# Side-chain changes in a minibinder against a PemK/MazF toxin

The target is a type II toxin-antitoxin system PemK/MazF family toxin from Aureimonas: MLTAISSATLLRRSPSGTAKRTRRATPIFRRGDIVRVPFPFVETNRTRNRPGLVVSNGTTSSRFGLLWVVMITGAGHEPWPEDVDVGPSHADFGLAIPSRIRVAKIAAISASQASLVGQIDKTILDAVMKRVRAIVGLD

The starting design is a 64-residue minibinder: MIELKKRIIDGEPYYVLYIQNKKGEFIEISLNLDAYGLDPDDKEDYDLVMEYFKEMAKDILENQ

Computed backbone of the complex, before any changes:
């Protein structure tokens, strides 16, 4: 079962930020937050700053210091089967252009590397989580 | 199918977990190893990462 991982063991190996520590604690992010992060692109071997959707639980993220961030991409790109459209309210969520949530692409990223952009609405978040659960659960 | 692969991205070592369900739908999850002092060739570190992914998967499946 999943109870074998010790949070203390992983945290013992988790690095602190490499920057000078002159600030207070890192902000806590929650499922549904839209953040800007250095997203690793496996296919191009590059890291690029992009918006992403936090799908990890805030409690679990605090325990491990890592967010699961789903890639958000522009709606002008070719859609993938697992994509969820953001729809016409993208600006209300903090997204400058029409966008898609690319469920197939997730990065485990330190909360210290994320900055808040906005929040997705509940309807879209529920659609994203349904798709993520269907894949992670091996449906 | 669940498969963990080693990758180099921007010169840094990563684990990438690939998950594919019975319908052929796909997620890849990338984790930078150097950011957490993890060694891609250390079995104990491999086990820690796999348990981390299992814990997060449990959280995704059980928490709304």
């Amino acid at each position: 079962m999943l109870t074998a991982i010790s949070s203390a063991t992983l945290l013992r190996r988790s690095p602190s930020g490499t920057a000078k520590r002159t600030r207070r604690a890192t902000p806590i992010f929650r499922r549904g937050d839209i953040v800007r992060v250095p997203f690793p692109f496996v296919e191009t071997n590059r890291t690029r700053n992009r918006p992403g959707l936090v799908v990890s639980n805030g409690t679990t993220s605090s325990r491990f210091g890592l967010l699961w961030v789903v890639m958000i991409t522009g709606a002008g790109h070719e859609p993938w089967p697992e994509d969820v459209d953001v729809g016409p309210s993208h600006a209300d969520f903090g997204l400058a252009i029409p966008s898609r949530i690319r469920v197939a692409k997730i990065a485990a990223i330190s909360a210290s590397q994320a900055s808040l952009v906005g929040q997705i609405d509940k309807t879209i978040l529920d659609a994203v989580m349904k798709r993520v659960r269907a894949i992670v659960g091996l449906d | 199918m669940i498969e963990l692969k080693k990758r180099i991205i921007d010169g840094e070592p990563y684990y990438v977990l690939y998950i594919q369900n019975k319908k052929g739908e796909f997620i890849e999850i990338s984790l930078n190893l150097d950011a957490y002092g993890l060694d891609p060739d250390d079995k104990e570190d491999y086990d820690l990462v796999m348990e981390y992914f299992k814990e997060m998967a449990k959280d995704i499946l059980e928490n709304q």

In the starting complex, the binder's third strand pairs with the target backbone at A104, I106 and A108. Its helix lies across target F64, L66 and W68 and reaches R133. Its first two strands and neighbouring loops meet target P40 to T47 and the C-terminal stretch from A134 to D139.

All structures and outcomes are computed, each effect coming from a comparison of predicted interfaces and none from measurement. Every candidate is built on the best design so far, called the reference, and its mutations are carried forward only if it becomes the new reference. Mutated positions always belong to the binder.

## 1. Positions 21 and 29

With N to R at position 21 and I to M at position 29, predicted association with the target is strongly disfavored relative to the reference. M29 keeps the packing on target W68 and I106. R21 retains the hydrogen bond to the target A134 backbone but leaves L138 and D139, and binder K22 also loses D139. This points toward position 21, although neither mutation is isolated.

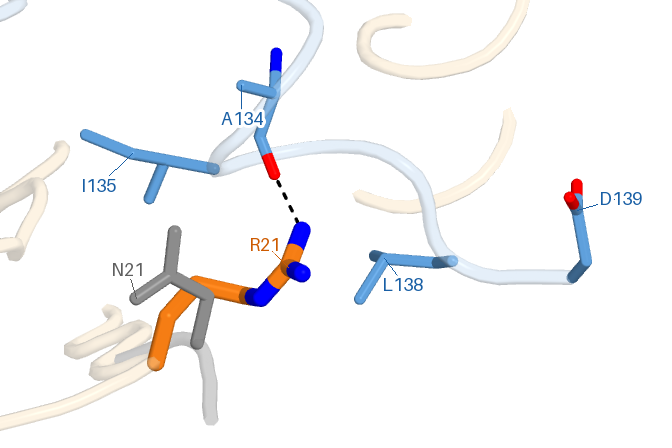
N to R at position 21, with the old side chain gray, the new one orange, and target A134, I135, L138 and D139 blue. Each close-up shows one of several predicted models, with close polar atoms joined by dashes; some don't hold up in repeat predictions, and the text doesn't count them.

## 2. Positions 54 and 60

The candidate with K to E at position 54 and I to V at position 60 is, as modelled, seemingly a much weaker binder, and has no reliable pose. K54 has no persistent target contact, whereas I60 rests on target W68, M129 and R133. Valine might fill that space less well, but the pair cannot show which mutation matters.

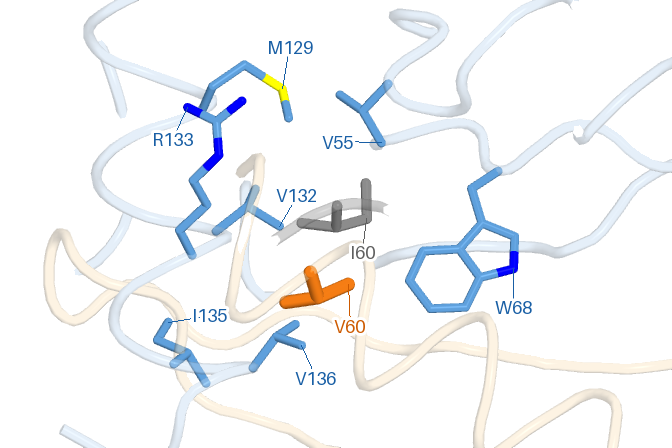
I to V at position 60, overlaid on the reference pose near target W68, M129 and R133.

## 3. Position 55

The binder bearing E to Q at position 55 is predicted to engage the target about as tightly as the reference does. Neutral glutamine still lies against target F64 but cannot form the salt bridge to R63, and binder D59 loses its bridge to target R31. These charge pairs appear dispensable here.

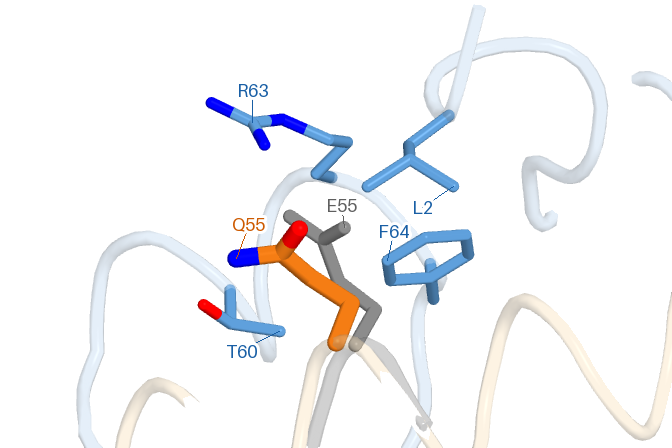
E to Q at position 55, beside target R63 and F64.

## 4. Positions 31 and 55

With L to M at position 31 and E to Q at position 55, predicted recognition is about equal to that of the reference. Q55 again gives up the salt bridge. Methionine, a flexible hydrophobe of similar size to leucine, covers the same target residues, L66 and A108.

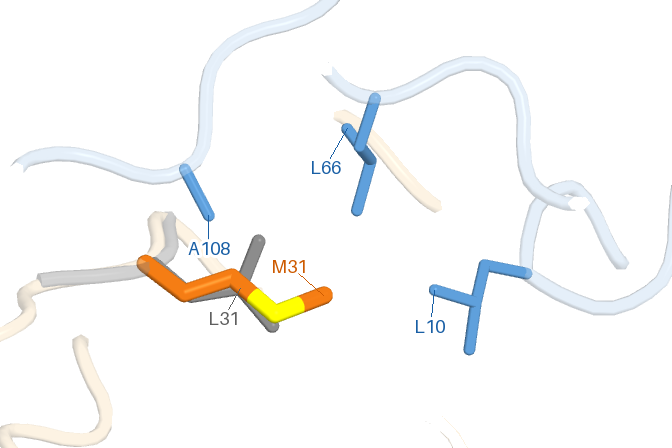
L to M at position 31, beside target L66 and A108.

## 5. Positions 27 and 52

When I to P at position 27 and Y to F at position 52 are set against the reference, computed binding is far inferior, and the complex cannot be placed with confidence. I27 sits among target V103, I106, V132 and I135, and proline would probably distort its strand. Phenylalanine also lacks the hydroxyl that bonds Y52 to target W68, so either mutation could contribute.

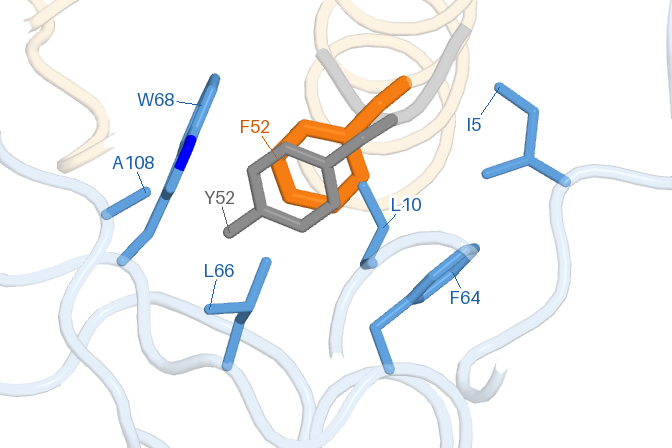
Y to F at position 52, near target F64, L66 and W68.

## 6. Positions 29 and 51

For I to V at position 29 with E to R at position 51, predicted association is on par with the reference. Valine, branched like isoleucine and well suited to a strand, still reaches target W68 and I106. Neither residue at position 51 makes a lasting target contact, which may explain why the charge reversal is tolerated.

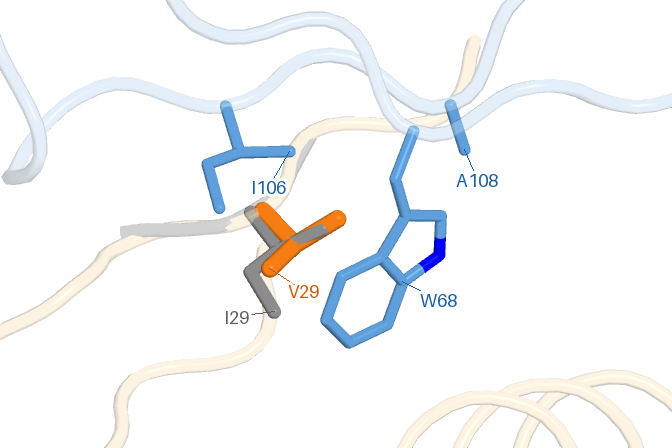
I to V at position 29, near target W68, I106 and A108.

## 7. Position 51

Modelled with E to L at position 51, the candidate is seemingly no different as a binder. Leucine meets L2 near the target's N-terminus, where glutamate had no regular partner. A hydrophobic contact with a possibly mobile chain end seems to add little.

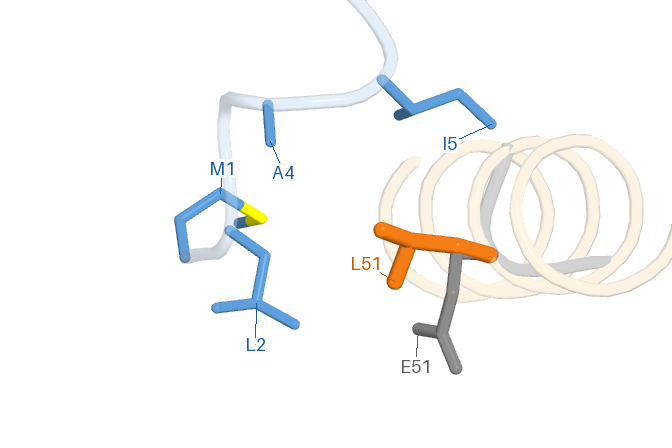
L replacing E at position 51, near target M1, L2, A4 and I5.

## 8. Position 63

The binder bearing N to F at position 63 is expected to engage the target about as tightly as the reference does. The ring settles against target R31 and M129, while the backbone hydrogen bonds from binder positions 60 and 63 to target R133 disappear. The new packing may simply offset the lost bonds.

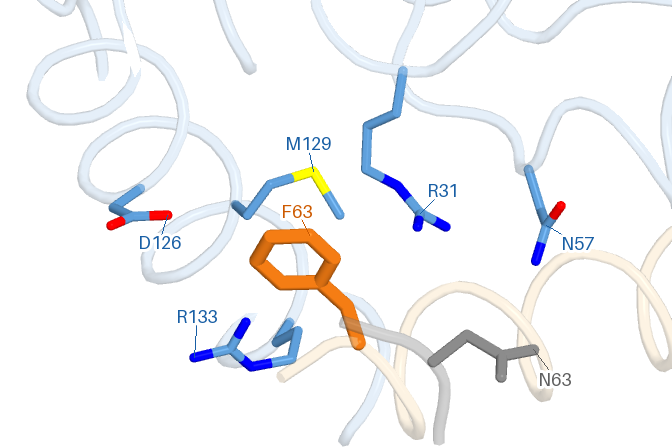
N to F at position 63, near target R31, M129 and R133.

## 9. Position 10

With D to N at position 10, modelled recognition roughly equals that of the reference. Asparagine keeps a backbone hydrogen bond to target N45 and stays against R46, but loses both of aspartate's hydrogen bonds to T47. Those bonds and the negative charge thus appear to matter little.

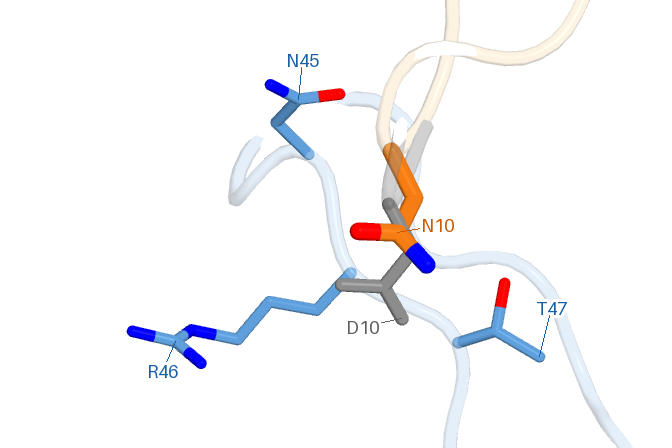
D to N at position 10, beside target N45, R46 and T47.

## 10. Position 35

Set against the reference, the candidate with A to R at position 35 shows superior predicted binding. The loop alanine makes no sustained target contact, whereas arginine lies against target Q113 and hydrogen-bonds to it. Binder Y36 also gains packing on target S110. A long hydrogen-bond donor apparently extends the edge of the interface, and this candidate becomes the reference.

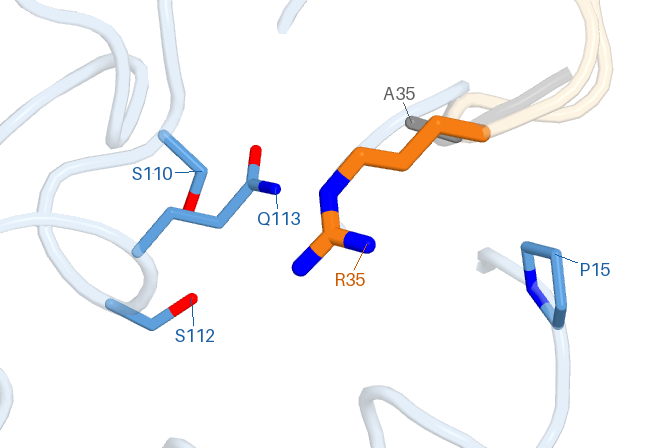
A to R at position 35, near target S110, S112 and Q113.

## 11. Position 26

For F to W at position 26, predicted association is strongly disfavored. F26 rests on target A104, and its backbone bonds to E82. With tryptophan the binder shifts, these contacts vanish, and the ring meets target I5 instead. The larger ring may not fit the original arrangement.

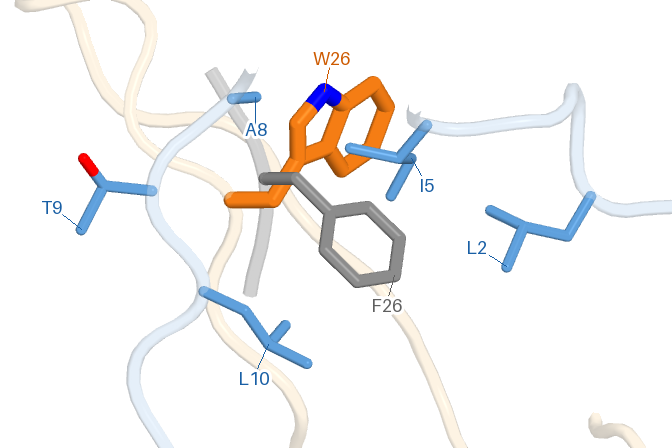
F to W at position 26, with the reference binder overlaid on the new pose near target L2, I5 and A8.

## 12. Positions 28 and 59

The candidate with E to D at position 28 and D to Y at position 59 is seemingly no different as a binder in the model. The shorter D28 leaves target V42 but preserves the salt bridge to K105 and the backbone pairing with A104 and I106. Y59 trades contacts with target R31 and N57 for a hydrogen bond to R63. Both may be tolerated, or their effects may cancel.

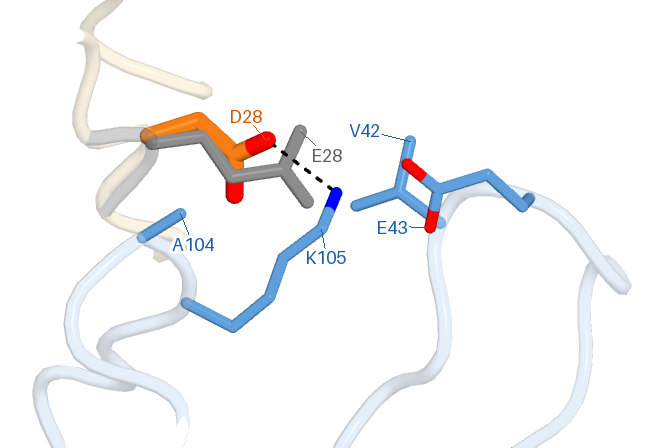
E to D at position 28, near target V42, E43, A104 and K105.

## 13. Position 54

The binder bearing K to E at position 54 is predicted to engage the target far less tightly than the reference does, with no dependable pose. Since K54 has no stable target partner, the contacts do not explain this, and an effect on the binder's own helix or charge balance is only conjecture. This mutation alone could account for candidate 2, leaving valine at position 60 unresolved.

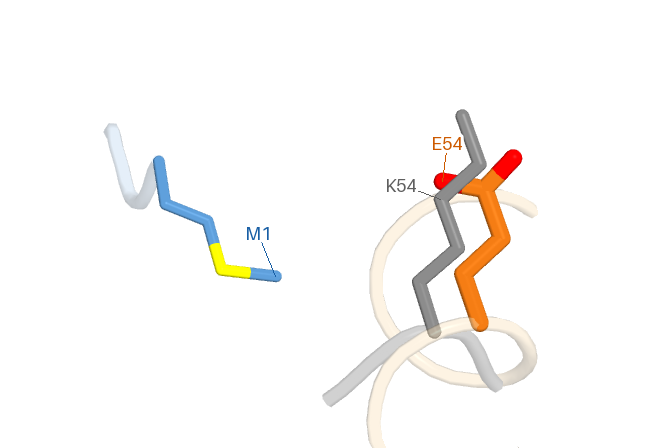
K to E at position 54, overlaid on the reference pose with target M1.

## 14. Position 23

With K to E at position 23, predicted recognition is poorer than in the reference. K23 only grazes target D139, and glutamate loses that contact. Binder N21 no longer packs on D139, and K22 loses its backbone bond to it. A negative charge plausibly pushes this loop away from the target's acidic end.

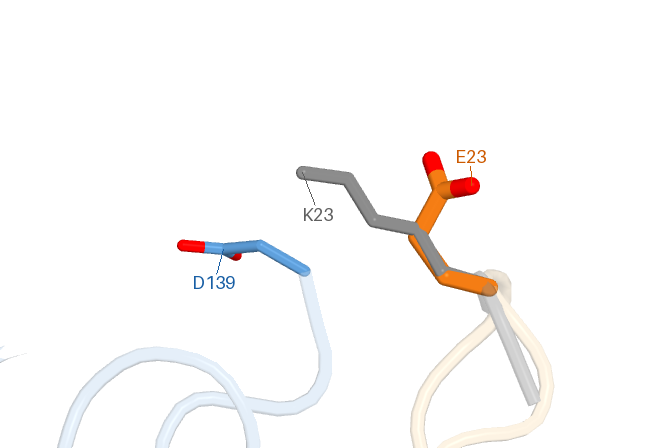
K to E at position 23, near target D139.

## 15. Positions 26 and 61

Compared with the reference, F to Y at position 26 with L to W at position 61 gives far inferior computed binding. Y26 stays on target A104 but loses the backbone bond to E82. W61 exchanges target V136 for L138, while binder I2 and N21 both lose L138. Added bulk at either position could be responsible.

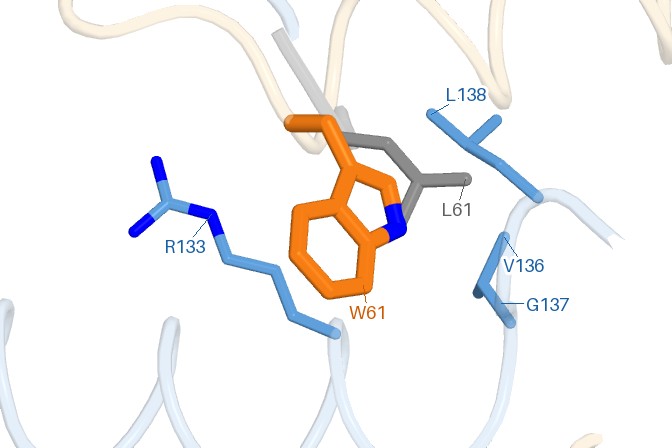
L to W at position 61, near target R133, V136, G137 and L138.

## 16. Position 61

For L to E at position 61, predicted association is strongly disfavored relative to the reference. Leucine packs against target R133, V136 and G137, whereas glutamate keeps only G137 and forms no salt bridge with R133. Binder N21 and K22 again lose contacts with D139. This partly nonpolar site seems to suit a medium-sized hydrophobe.

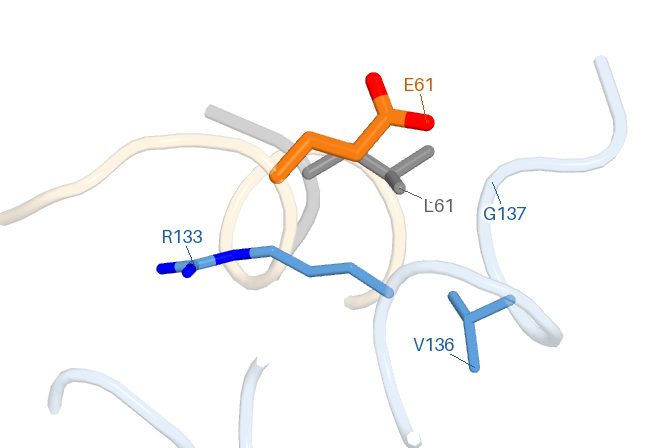
L to E at position 61, near target R133, V136 and G137.

## 17. Positions 31 and 52

The candidate with L to F at position 31 and Y to D at position 52 is, as modelled, seemingly a stronger binder. In the reference, L31 reaches only target A108, while Y52 covers F64, L66 and A108 and bonds to W68. Now F31 covers the first three, and D52 hydrogen-bonds to target S62 and the R63 backbone. Binder Y36 and L38 also close on F64. The new ring may take over tyrosine's packing while aspartate secures the target loop, but neither mutation is tested alone. This candidate becomes the reference.

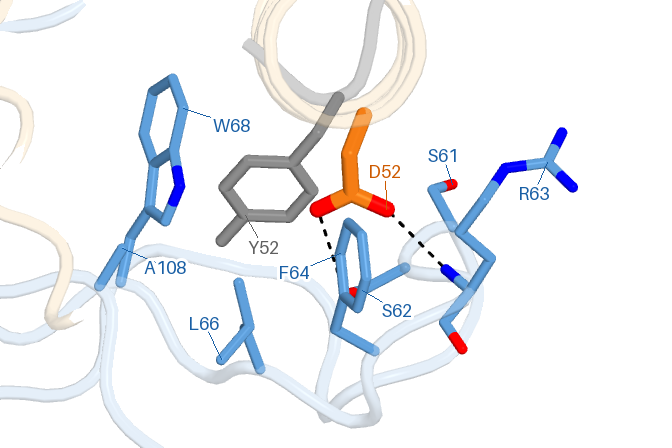
Y to D at position 52, near target S62, R63, F64, L66 and W68.

## 18. Positions 35 and 51

The binder bearing R to T at position 35 and E to D at position 51 is expected to engage the target less tightly than the reference does. Threonine does not reach target Q113. In this reference E51 forms a salt bridge with target R63, which the shorter aspartate scarcely contacts. The first loss agrees with candidate 10, but both may count.

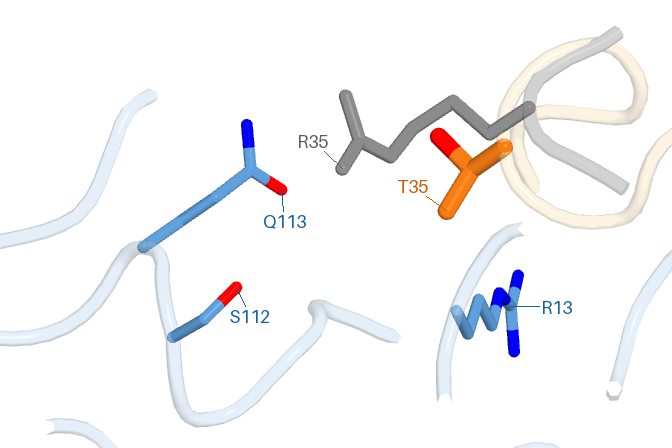
R to T at position 35, near target R13, S112 and Q113.

## 19. Position 10

With D to T at position 10, predicted recognition is about equal to that of the reference. Like asparagine, threonine retains a backbone bond to target N45 and contact with R46 while giving up T47. The backbone seems more important here than the side chain.

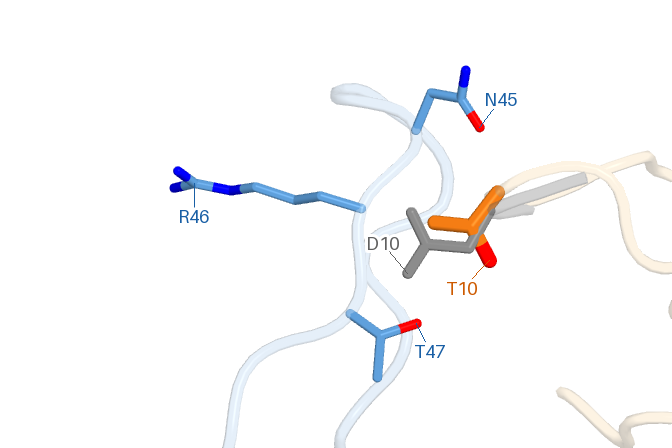
D to T at position 10, beside target N45, R46 and T47.

## The resulting design

The best design is candidate 17, which carries L to F at position 31, A to R at position 35 and Y to D at position 52. Its interface is confidently modelled, and its predicted binding is far better than that of the starting design.

Its sequence is: MIELKKRIIDGEPYYVLYIQNKKGEFIEISFNLDRYGLDPDDKEDYDLVMEDFKEMAKDILENQ

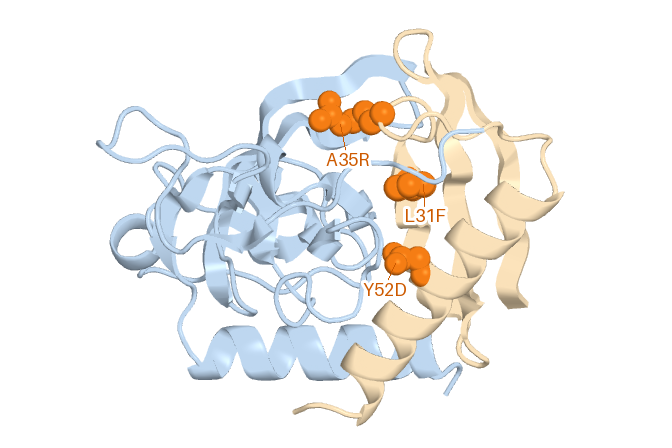
The whole final complex, with the target pale blue, the binder pale orange, and side chains that differ from the start as orange spheres.

## What the target asks of a binder

The predictions favor a binder strand paired with target A104 to A108, with phenylalanine at position 26 and branched hydrophobes at 27 and 29. They favor an aromatic at 31 over target F64, L66 and A108, together with aspartate at 52 facing S62 and R63. Position 35 benefits from a long hydrogen-bond donor that reaches target Q113, and position 61 suits leucine against V136. Contacts from binder N21 and K22 to the target's C-terminus appear worth preserving, since their erosion accompanies several predicted losses. Positions 10, 55 and 63 tolerate the substitutions tried.

The predictions disfavor tryptophan at 26 and glutamate at 23, 54 or 61. Arginine at 21, proline at 27, tryptophan at 61, and shorter side chains at 35 and 51 in the final design also warrant caution, although each is tested only alongside another mutation.